A nanobody against a Spo0A homolog

A site that mixes greasy side chains with charged ones poses a problem of recognition: a binder must cover the hydrocarbon without stripping water from charges it cannot pair. The stage 0 sporulation protein A homolog from Bacillota offers such a site, with leucines and lysines along a helix, an aspartate and a phenylalanine on a strand, and exposed backbone in the loops and C-terminal tail.

The target sequence is MNINEMTVLICDDSMFARKKLSMSISGFGVKAVYEAADGEEAVSKYKEFKPDVVFMDIIMPKVTGIEALKQIIAEDPDAKVIMASSVGTQSHLKDALKSGAVDFLQKPIADNDALNVLENVAKGVL

The starting nanobody is QVQLQESGGGLVQPGGSLRLSCAASGTTFFLFLMGWYRQAPGKERELVASITFNGRTGYAESVEGRFTISRDNVKNTLYLQMNSLKPEDTAMYYCRDFYTKSWGQGTQVTVSS

Computed backbone of the complex, before any changes:
């Protein structure tokens, strides 16, 4: 697929961080960007929109990012979830790894890292 | 840090097979997504196969159906089974850990008669 056919979900309880990443990803020319401010909304929007890629913050209210990841993978084993955190503790990394995250990125997510993920998914190599 | 060491390259005839290995050592509890890249002379390095910790794979169109990526999470070893090799598969092959952005030294694969 091409990047202009892709849909992306961004899940972060920080409005500033969420909007900044959303602007960057929209600037790459994707079809649509969806947003979630907590883990409950993240799961709901995944079910509704089935995005090609999810960027998921670990620390969010109501449902945590790790719990949202688990629920999304249980519903869709092929979900491509990239976890994000300002701090990557060994505990967080092990939980994300065992729960089926594709990768784990430190925040702030660099534009090049985000673009590389999208390009590789579009090419079918991710 | 993660150290990556590739092996298994060599000279093979067209239609032949090779199996590449990549041994990971050091801090290996961060091995989420791993991949094989290749770089032919005068070309940019390209991702040809990827695999997640839980075994989901992706392939470049040019190698799909011929190459199989796999991993052993106990030994922390990544593999690339390459079948039906073609001259255009001639390249230096690199193992990559995406999380640490680490590369191996590479192993040469040459496909010629």
């Amino acid at each position: 697929m091409n990047i202009n056919e892709m849909t992306v979900l961004i899940c972060d309880d920080s409005m500033f961080a969420r909007k900044k990443l959303s602007m960057s990803i929209s600037g790459f020319g994707v079809k649509a960007v969806y947003e979630a401010a907590d883990g409950e909304e993240a799961v709901s929007k995944y079910k509704e929109f089935k995005p090609d890629v999810v960027f998921m913050d670990i620390i969010m209210p109501k449902v945590t990012g790790i719990e949202a990841l688990k629920q999304i993978i249980a519903e869709d084993p092929d979900a491509k979830v990239i976890m994000a955190s300002s701090v990557g503790t060994q505990s967080h990394l092990k939980d994300a790894l065992k729960s089926g995250a594709v990768d784990f990125l430190q925040k702030p997510i660099a534009d090049n890292d985000a673009l590389n993920v999208l390009e590789n998914v579009a090419k079918g190599v991710l | 840090q993660v150290q990556l060491q590739e092996s298994g390259g060599g000279l093979v005839q067209p239609g032949g097979s090779l199996r590449l290995s990549c041994a990971a050592s050091g801090t290996t509890f961060f091995l989420f997504l791993m991949g094989w890249y290749r770089q032919a002379p005068g070309k940019e390095r390209e991702l040809v196969a990827s695999i997640t910790f839980n075994g989901r794979t992706g392939y470049a169109e040019s190698v799909e159906g011929r190459f199989t990526i796999s991993r052993d999470n106990v030994k922390n070893t990544l593999y690339l089974q390459m079948n039906s090799l073609k001259p255009e598969d001639t390249a230096m092959y690199y193992c990559r850990d995406f999380y640490t952005k680490s590369w191996g030294q590479g192993t040469q694969v040459t496909v010629s008669s």

Residues are numbered sequentially along each chain, not by an antibody scheme. Every structure and outcome here is computed, and no binding has been measured.

At the start, the binder's CDR1 phenylalanines and CDR3 Tyr99 lie along the target helix bearing Leu93 and Leu97, while CDR2 hydrogen-bonds to the backbone of target Gly124 and Val125. Each candidate carries one substitution in the binder and is compared with the working design, the best so far.

With Leu33Pro, in CDR1, predicted binding goes up. The leucine touches target Val102 and Leu126, whereas the proline meets Leu97 in a shifted pose. Binder Phe32 and Tyr99 gain target Lys94 and binder Leu47 reaches target Leu126, while other contacts lapse, including that of binder Thr52 with target Val102. A compact, rigid residue may seat the loop better, and Pro33 is carried forward.

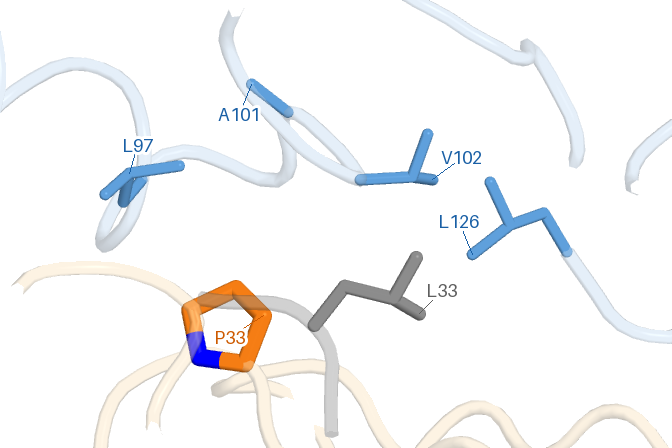
Leu33Pro is shown with the old side chain gray, the new one orange, and target Leu97, Ala101, Val102 and Leu126 blue. In every panel, a dashed line is a polar contact in that particular model; the discussion ignores those that don't recur across predictions.

Against the target, the Lys101Phe candidate is predicted to perform far worse than the working design. This CDR3 lysine forms a salt bridge with target Asp103, and both rests on Phe104 and hydrogen-bonds to its backbone. A phenyl ring can supply neither polar interaction, which probably explains why no reliable complex emerges.

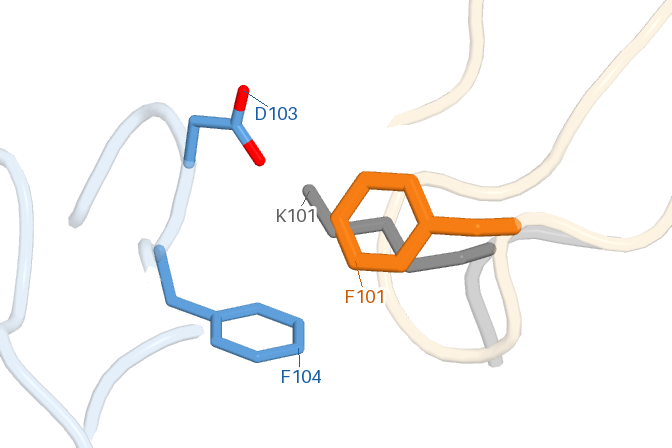
Lys101Phe is laid onto the earlier pose beside target Asp103 and Phe104.

Computed affinity after Phe98Lys, also in CDR3, stands below that of the working design. The phenylalanine only grazes the target, while the lysine pairs with Asp103 and touches Phe104. However, binder Phe32, Leu47 and Tyr99 each lose a packing contact, and a new salt bridge to an already paired aspartate may be poor compensation.

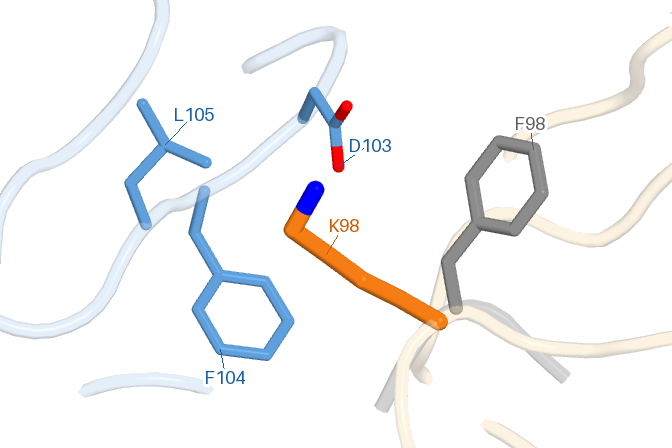
Phe98Lys appears with target Asp103, Phe104 and Leu105, the old binder laid onto the new pose.

With Tyr99Arg, expected binding drops sharply. The CDR3 tyrosine lies across Leu93, Lys94 and Leu97 of the target helix, and the arginine candidate cannot be placed with confidence. A flexible cation seems ill suited to leucines flanking a lysine.

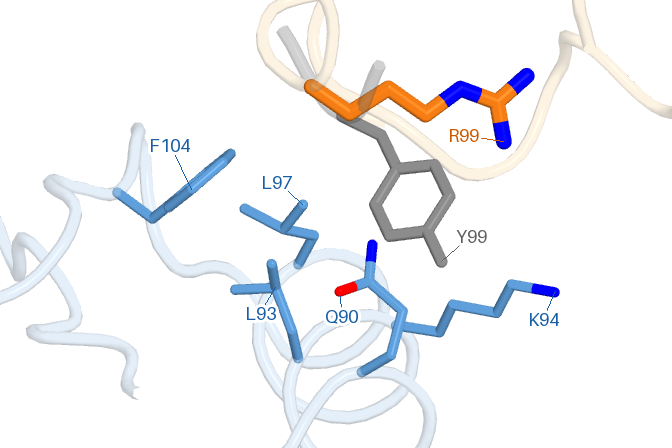
Tyr99Arg is laid onto the earlier pose near target Gln90, Leu93, Lys94 and Leu97.

The Pro33Tyr candidate is modelled as performing much worse than the working design. Proline's contact with target Leu97 gives way to an uncertain pose, perhaps because the ring is too bulky or the loop loses its constraint.

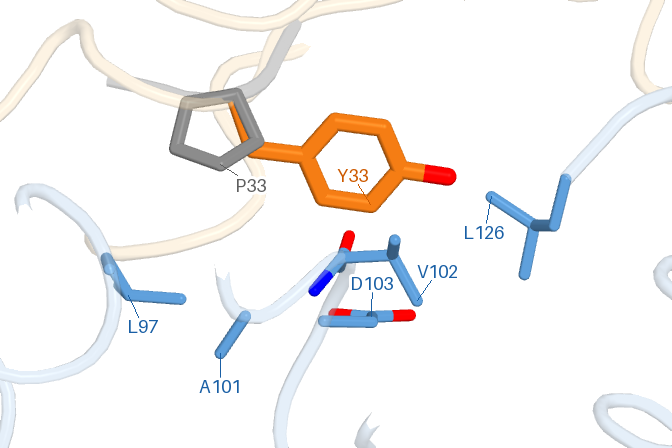
Pro33Tyr is laid onto the earlier pose near target Leu97, Val102 and Leu126.

Predicted affinity after Pro33Trp stands far below that of the working design. Again no dependable arrangement replaces the fit against target Leu97. Leucine, tyrosine and tryptophan all trail proline, consistent with a preference for its small size or restricted backbone.

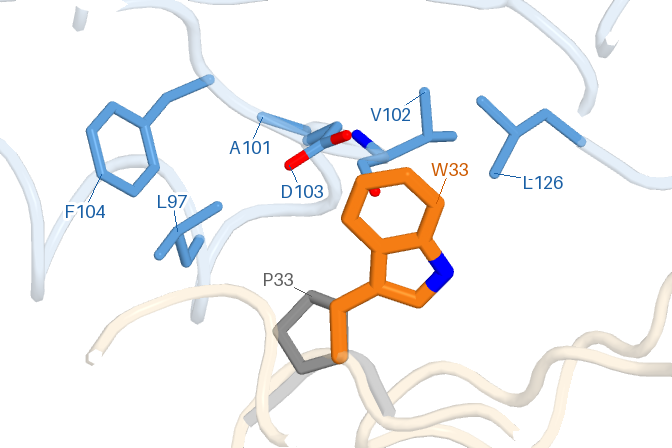
Pro33Trp is laid onto the earlier pose near target Leu97, Val102 and Phe104.

With Ser50Val, in CDR2, computed binding falls steeply. Serine hydrogen-bonds to the backbone of target Val125, whereas the valine candidate finds no convincing pose. Its branched hydrocarbon presumably leaves that backbone group without a partner.

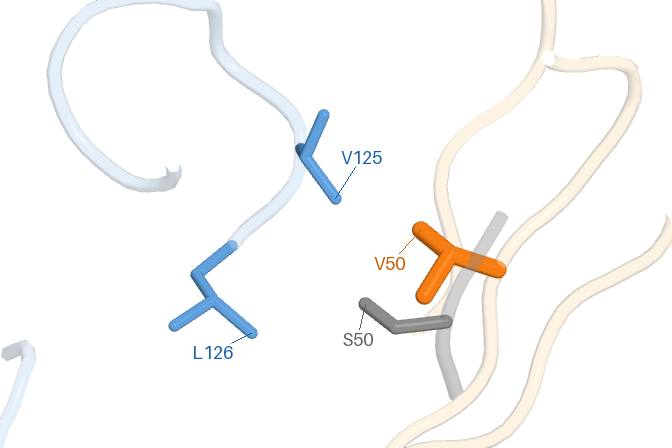
Ser50Val is shown with target Val125 and Leu126.

The Phe53Tyr candidate is predicted to outperform the working design. Either ring at this CDR2 position rests against target Lys98, and the added hydroxyl makes no evident hydrogen bond. The benefit may be indirect, since binder Thr52 regains target Val102 and binder Phe98 settles against target Asp103. Tyr53 is kept.

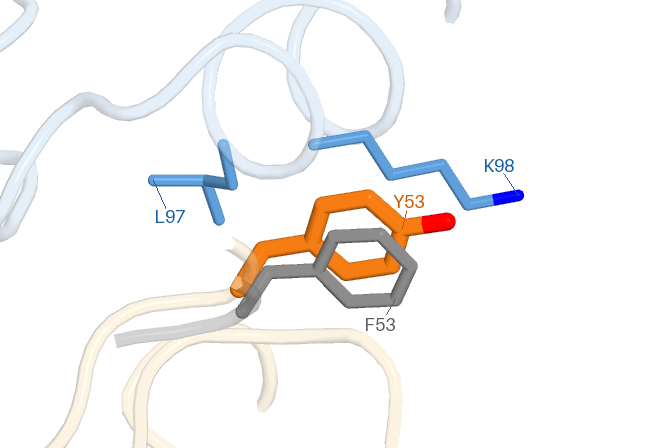
Phe53Tyr is shown with target Leu97 and Lys98.

Expected affinity after Phe98Trp lies far below that of the working design. The phenylalanine now leans on target Asp103, and with tryptophan the placement of the binder becomes unreliable. Since both are aromatic, the indole may simply be too large.

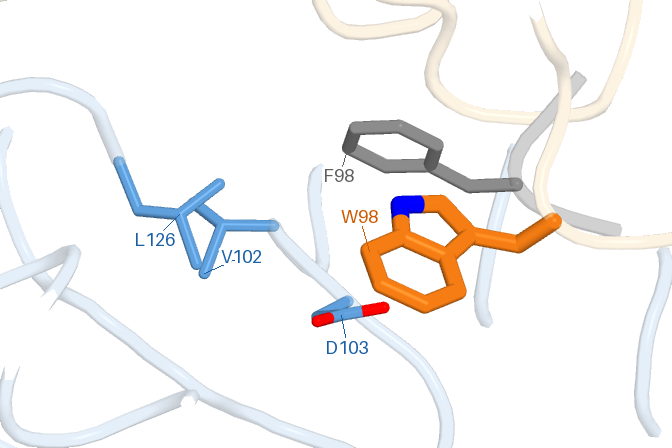
Phe98Trp is shown with target Val102, Asp103 and Leu126.

With Gly58Leu, in CDR2, modelled binding goes down heavily. The glycine just brushes target Gly124 and Val125, and the leucine candidate has no well-defined pose. A side chain here could disturb the neighbouring backbone hydrogen bond between binder Tyr59 and target Gly124.

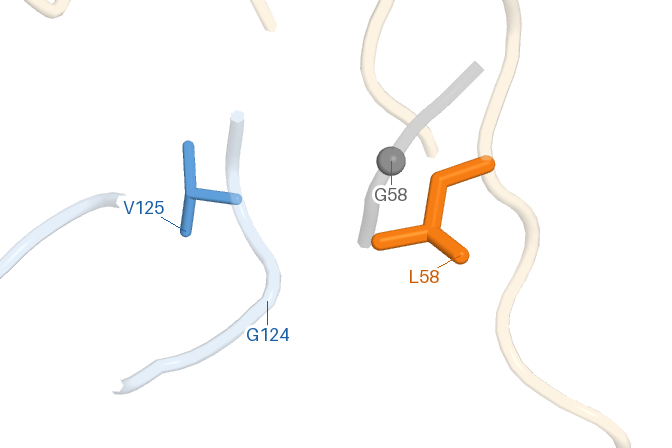
Gly58Leu is shown with target Gly124 and Val125.

The Phe32Gly candidate is predicted to perform far better than the working design. The CDR1 ring lies against target Lys94 and Leu97, while glycine makes no lasting contact, so the contacts do not explain the gain. Relief of crowding or added backbone freedom beside binder Pro33 is possible. Gly32 joins the working design.

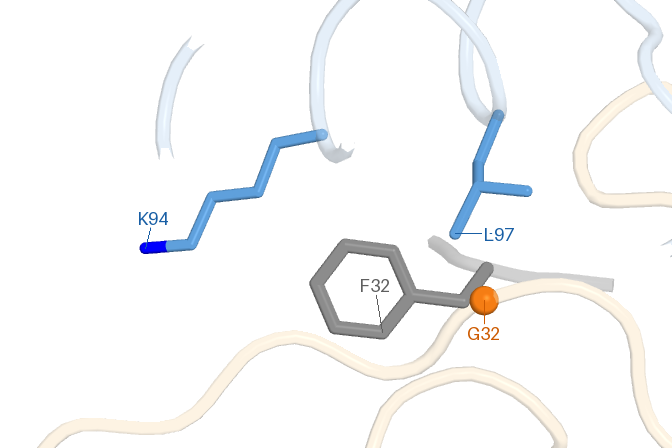
Phe32Gly is shown with target Lys94 and Leu97.

Computed affinity after Gly32Arg stands far below that of the working design. Unlike glycine, arginine engages the target, through a salt bridge to Asp103 and a hydrogen bond to the Phe104 backbone. But the pose shifts, and binder Phe30 loses target Lys94, Leu97 and Lys98. The new bonds apparently cannot repay that lost grip on the helix.

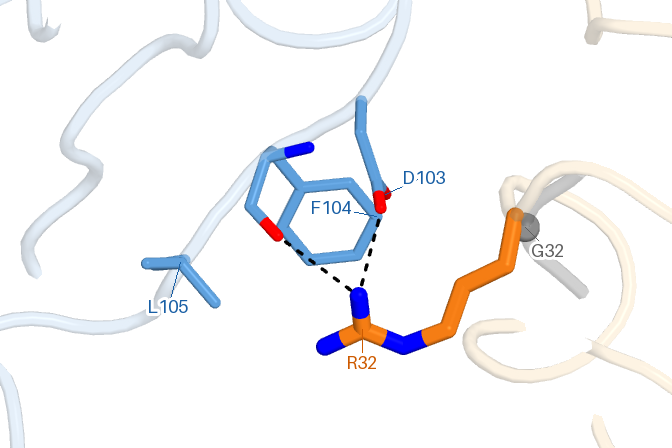
Gly32Arg appears with target Asp103, Phe104 and Leu105, the old binder laid onto the new pose.

With Phe98Met, predicted binding declines. Methionine only skims target Asp103, where the ring sat against it. Binder Pro33 and Tyr99 gain target Phe104 but lose Leu97 and Lys94, respectively, suggesting that the phenyl ring helps position other binder residues on the helix.

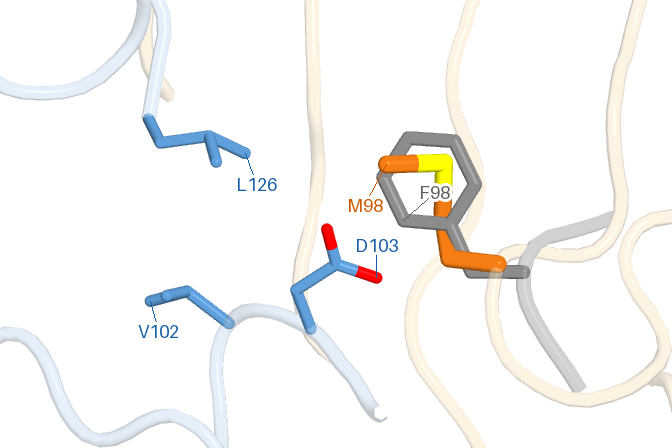
Phe98Met is shown with target Val102, Asp103 and Leu126.

The Ser50Arg candidate is expected to fare much worse than the working design. Serine's bond to target Val125 is removed, and no trustworthy complex results. Arginine can donate hydrogen bonds, so this and the valine result suggest that the position needs a group both small and polar.

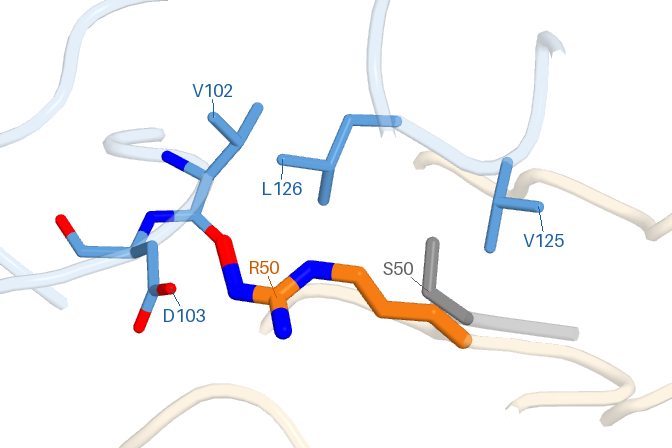
Ser50Arg is shown with target Val102, Asp103, Val125 and Leu126.

Modelled affinity after Phe30Lys falls far short of that of the working design. The CDR1 ring spans target Lys94, Leu97 and Lys98, whereas the lysine holds no stable contact. The ring probably covers the leucine and the lysines' hydrocarbon stems, where another positive charge would be repelled.

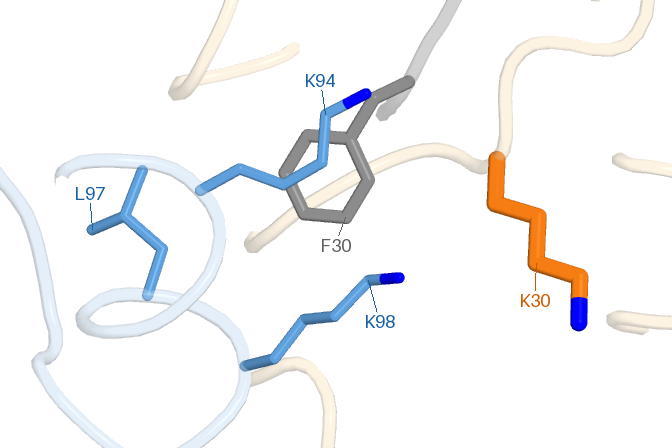
Phe30Lys is shown with target Lys94, Leu97 and Lys98.

With Thr52Phe, in CDR2, computed binding weakens greatly. The ring keeps threonine's contact with target Val102 and adds Leu126, but binder Pro33 loses target Val102 and binder Phe98 loses target Asp103. The extra bulk may wedge those residues away.

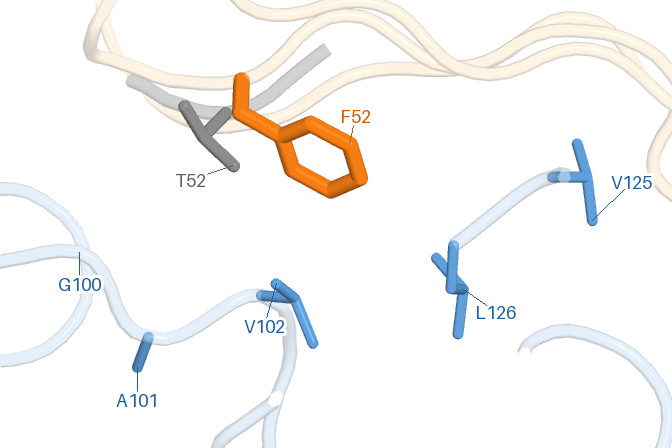
Thr52Phe is shown with target Val102, Val125 and Leu126.

The Phe30Met candidate is predicted to perform far worse than the working design. Methionine keeps none of the ring's contacts with the target helix. Binder Pro33 and Tyr99 also lose contacts there, and binder Lys101 loses its salt bridge to target Asp103. As methionine is uncharged, repulsion alone cannot explain the sensitivity of this position, and a flat, rigid ring seems to matter.

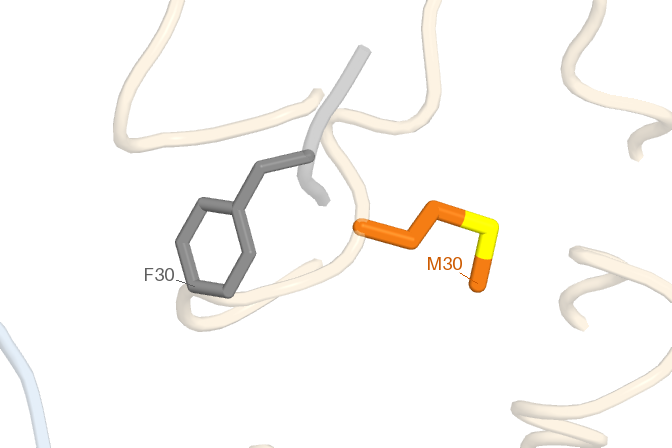
Phe30Met appears with the old binder laid onto the new pose and no target residue near enough to draw.

The best design overall is Phe32Gly/Leu33Pro/Phe53Tyr, which has a confidently modelled interface and is predicted to bind far better than the starting nanobody.

Its sequence is QVQLQESGGGLVQPGGSLRLSCAASGTTFFLGPMGWYRQAPGKERELVASITYNGRTGYAESVEGRFTISRDNVKNTLYLQMNSLKPEDTAMYYCRDFYTKSWGQGTQVTVSS

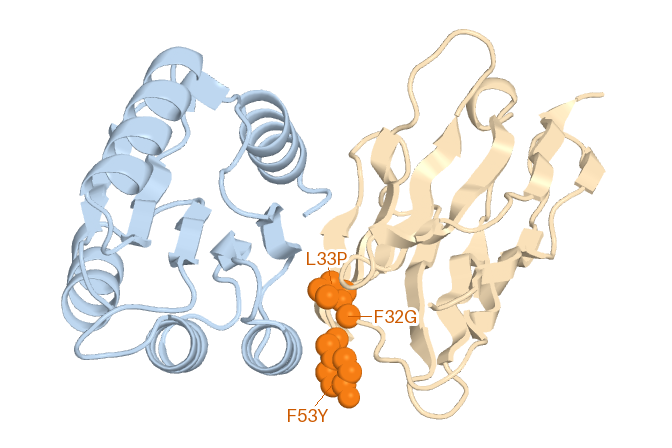
The whole complex is shown with the target pale blue, the binder pale orange and the substituted side chains as orange spheres.

The predictions favor a binder that covers the target helix from Leu93 to Lys98 with aromatic rings, supplied by Phe30, Tyr53 and Tyr99, and keeps the adjoining CDR1 positions compact with Gly32 and Pro33. At the target strand, they favor binder Lys101 as the partner for target Asp103 and the Phe104 backbone, with phenylalanine at binder position 98. Along the target's tail, they favor hydrogen bonds from the binder's small Ser50 and its Tyr59 backbone.

The changes to avoid are added bulk at binder positions 32, 33, 50, 52, 58 and 98, flexible or cationic replacements for the rings at 30 and 99, and loss of the charge at 101. In these models, a new salt bridge is a poor trade when it costs packing on the helix.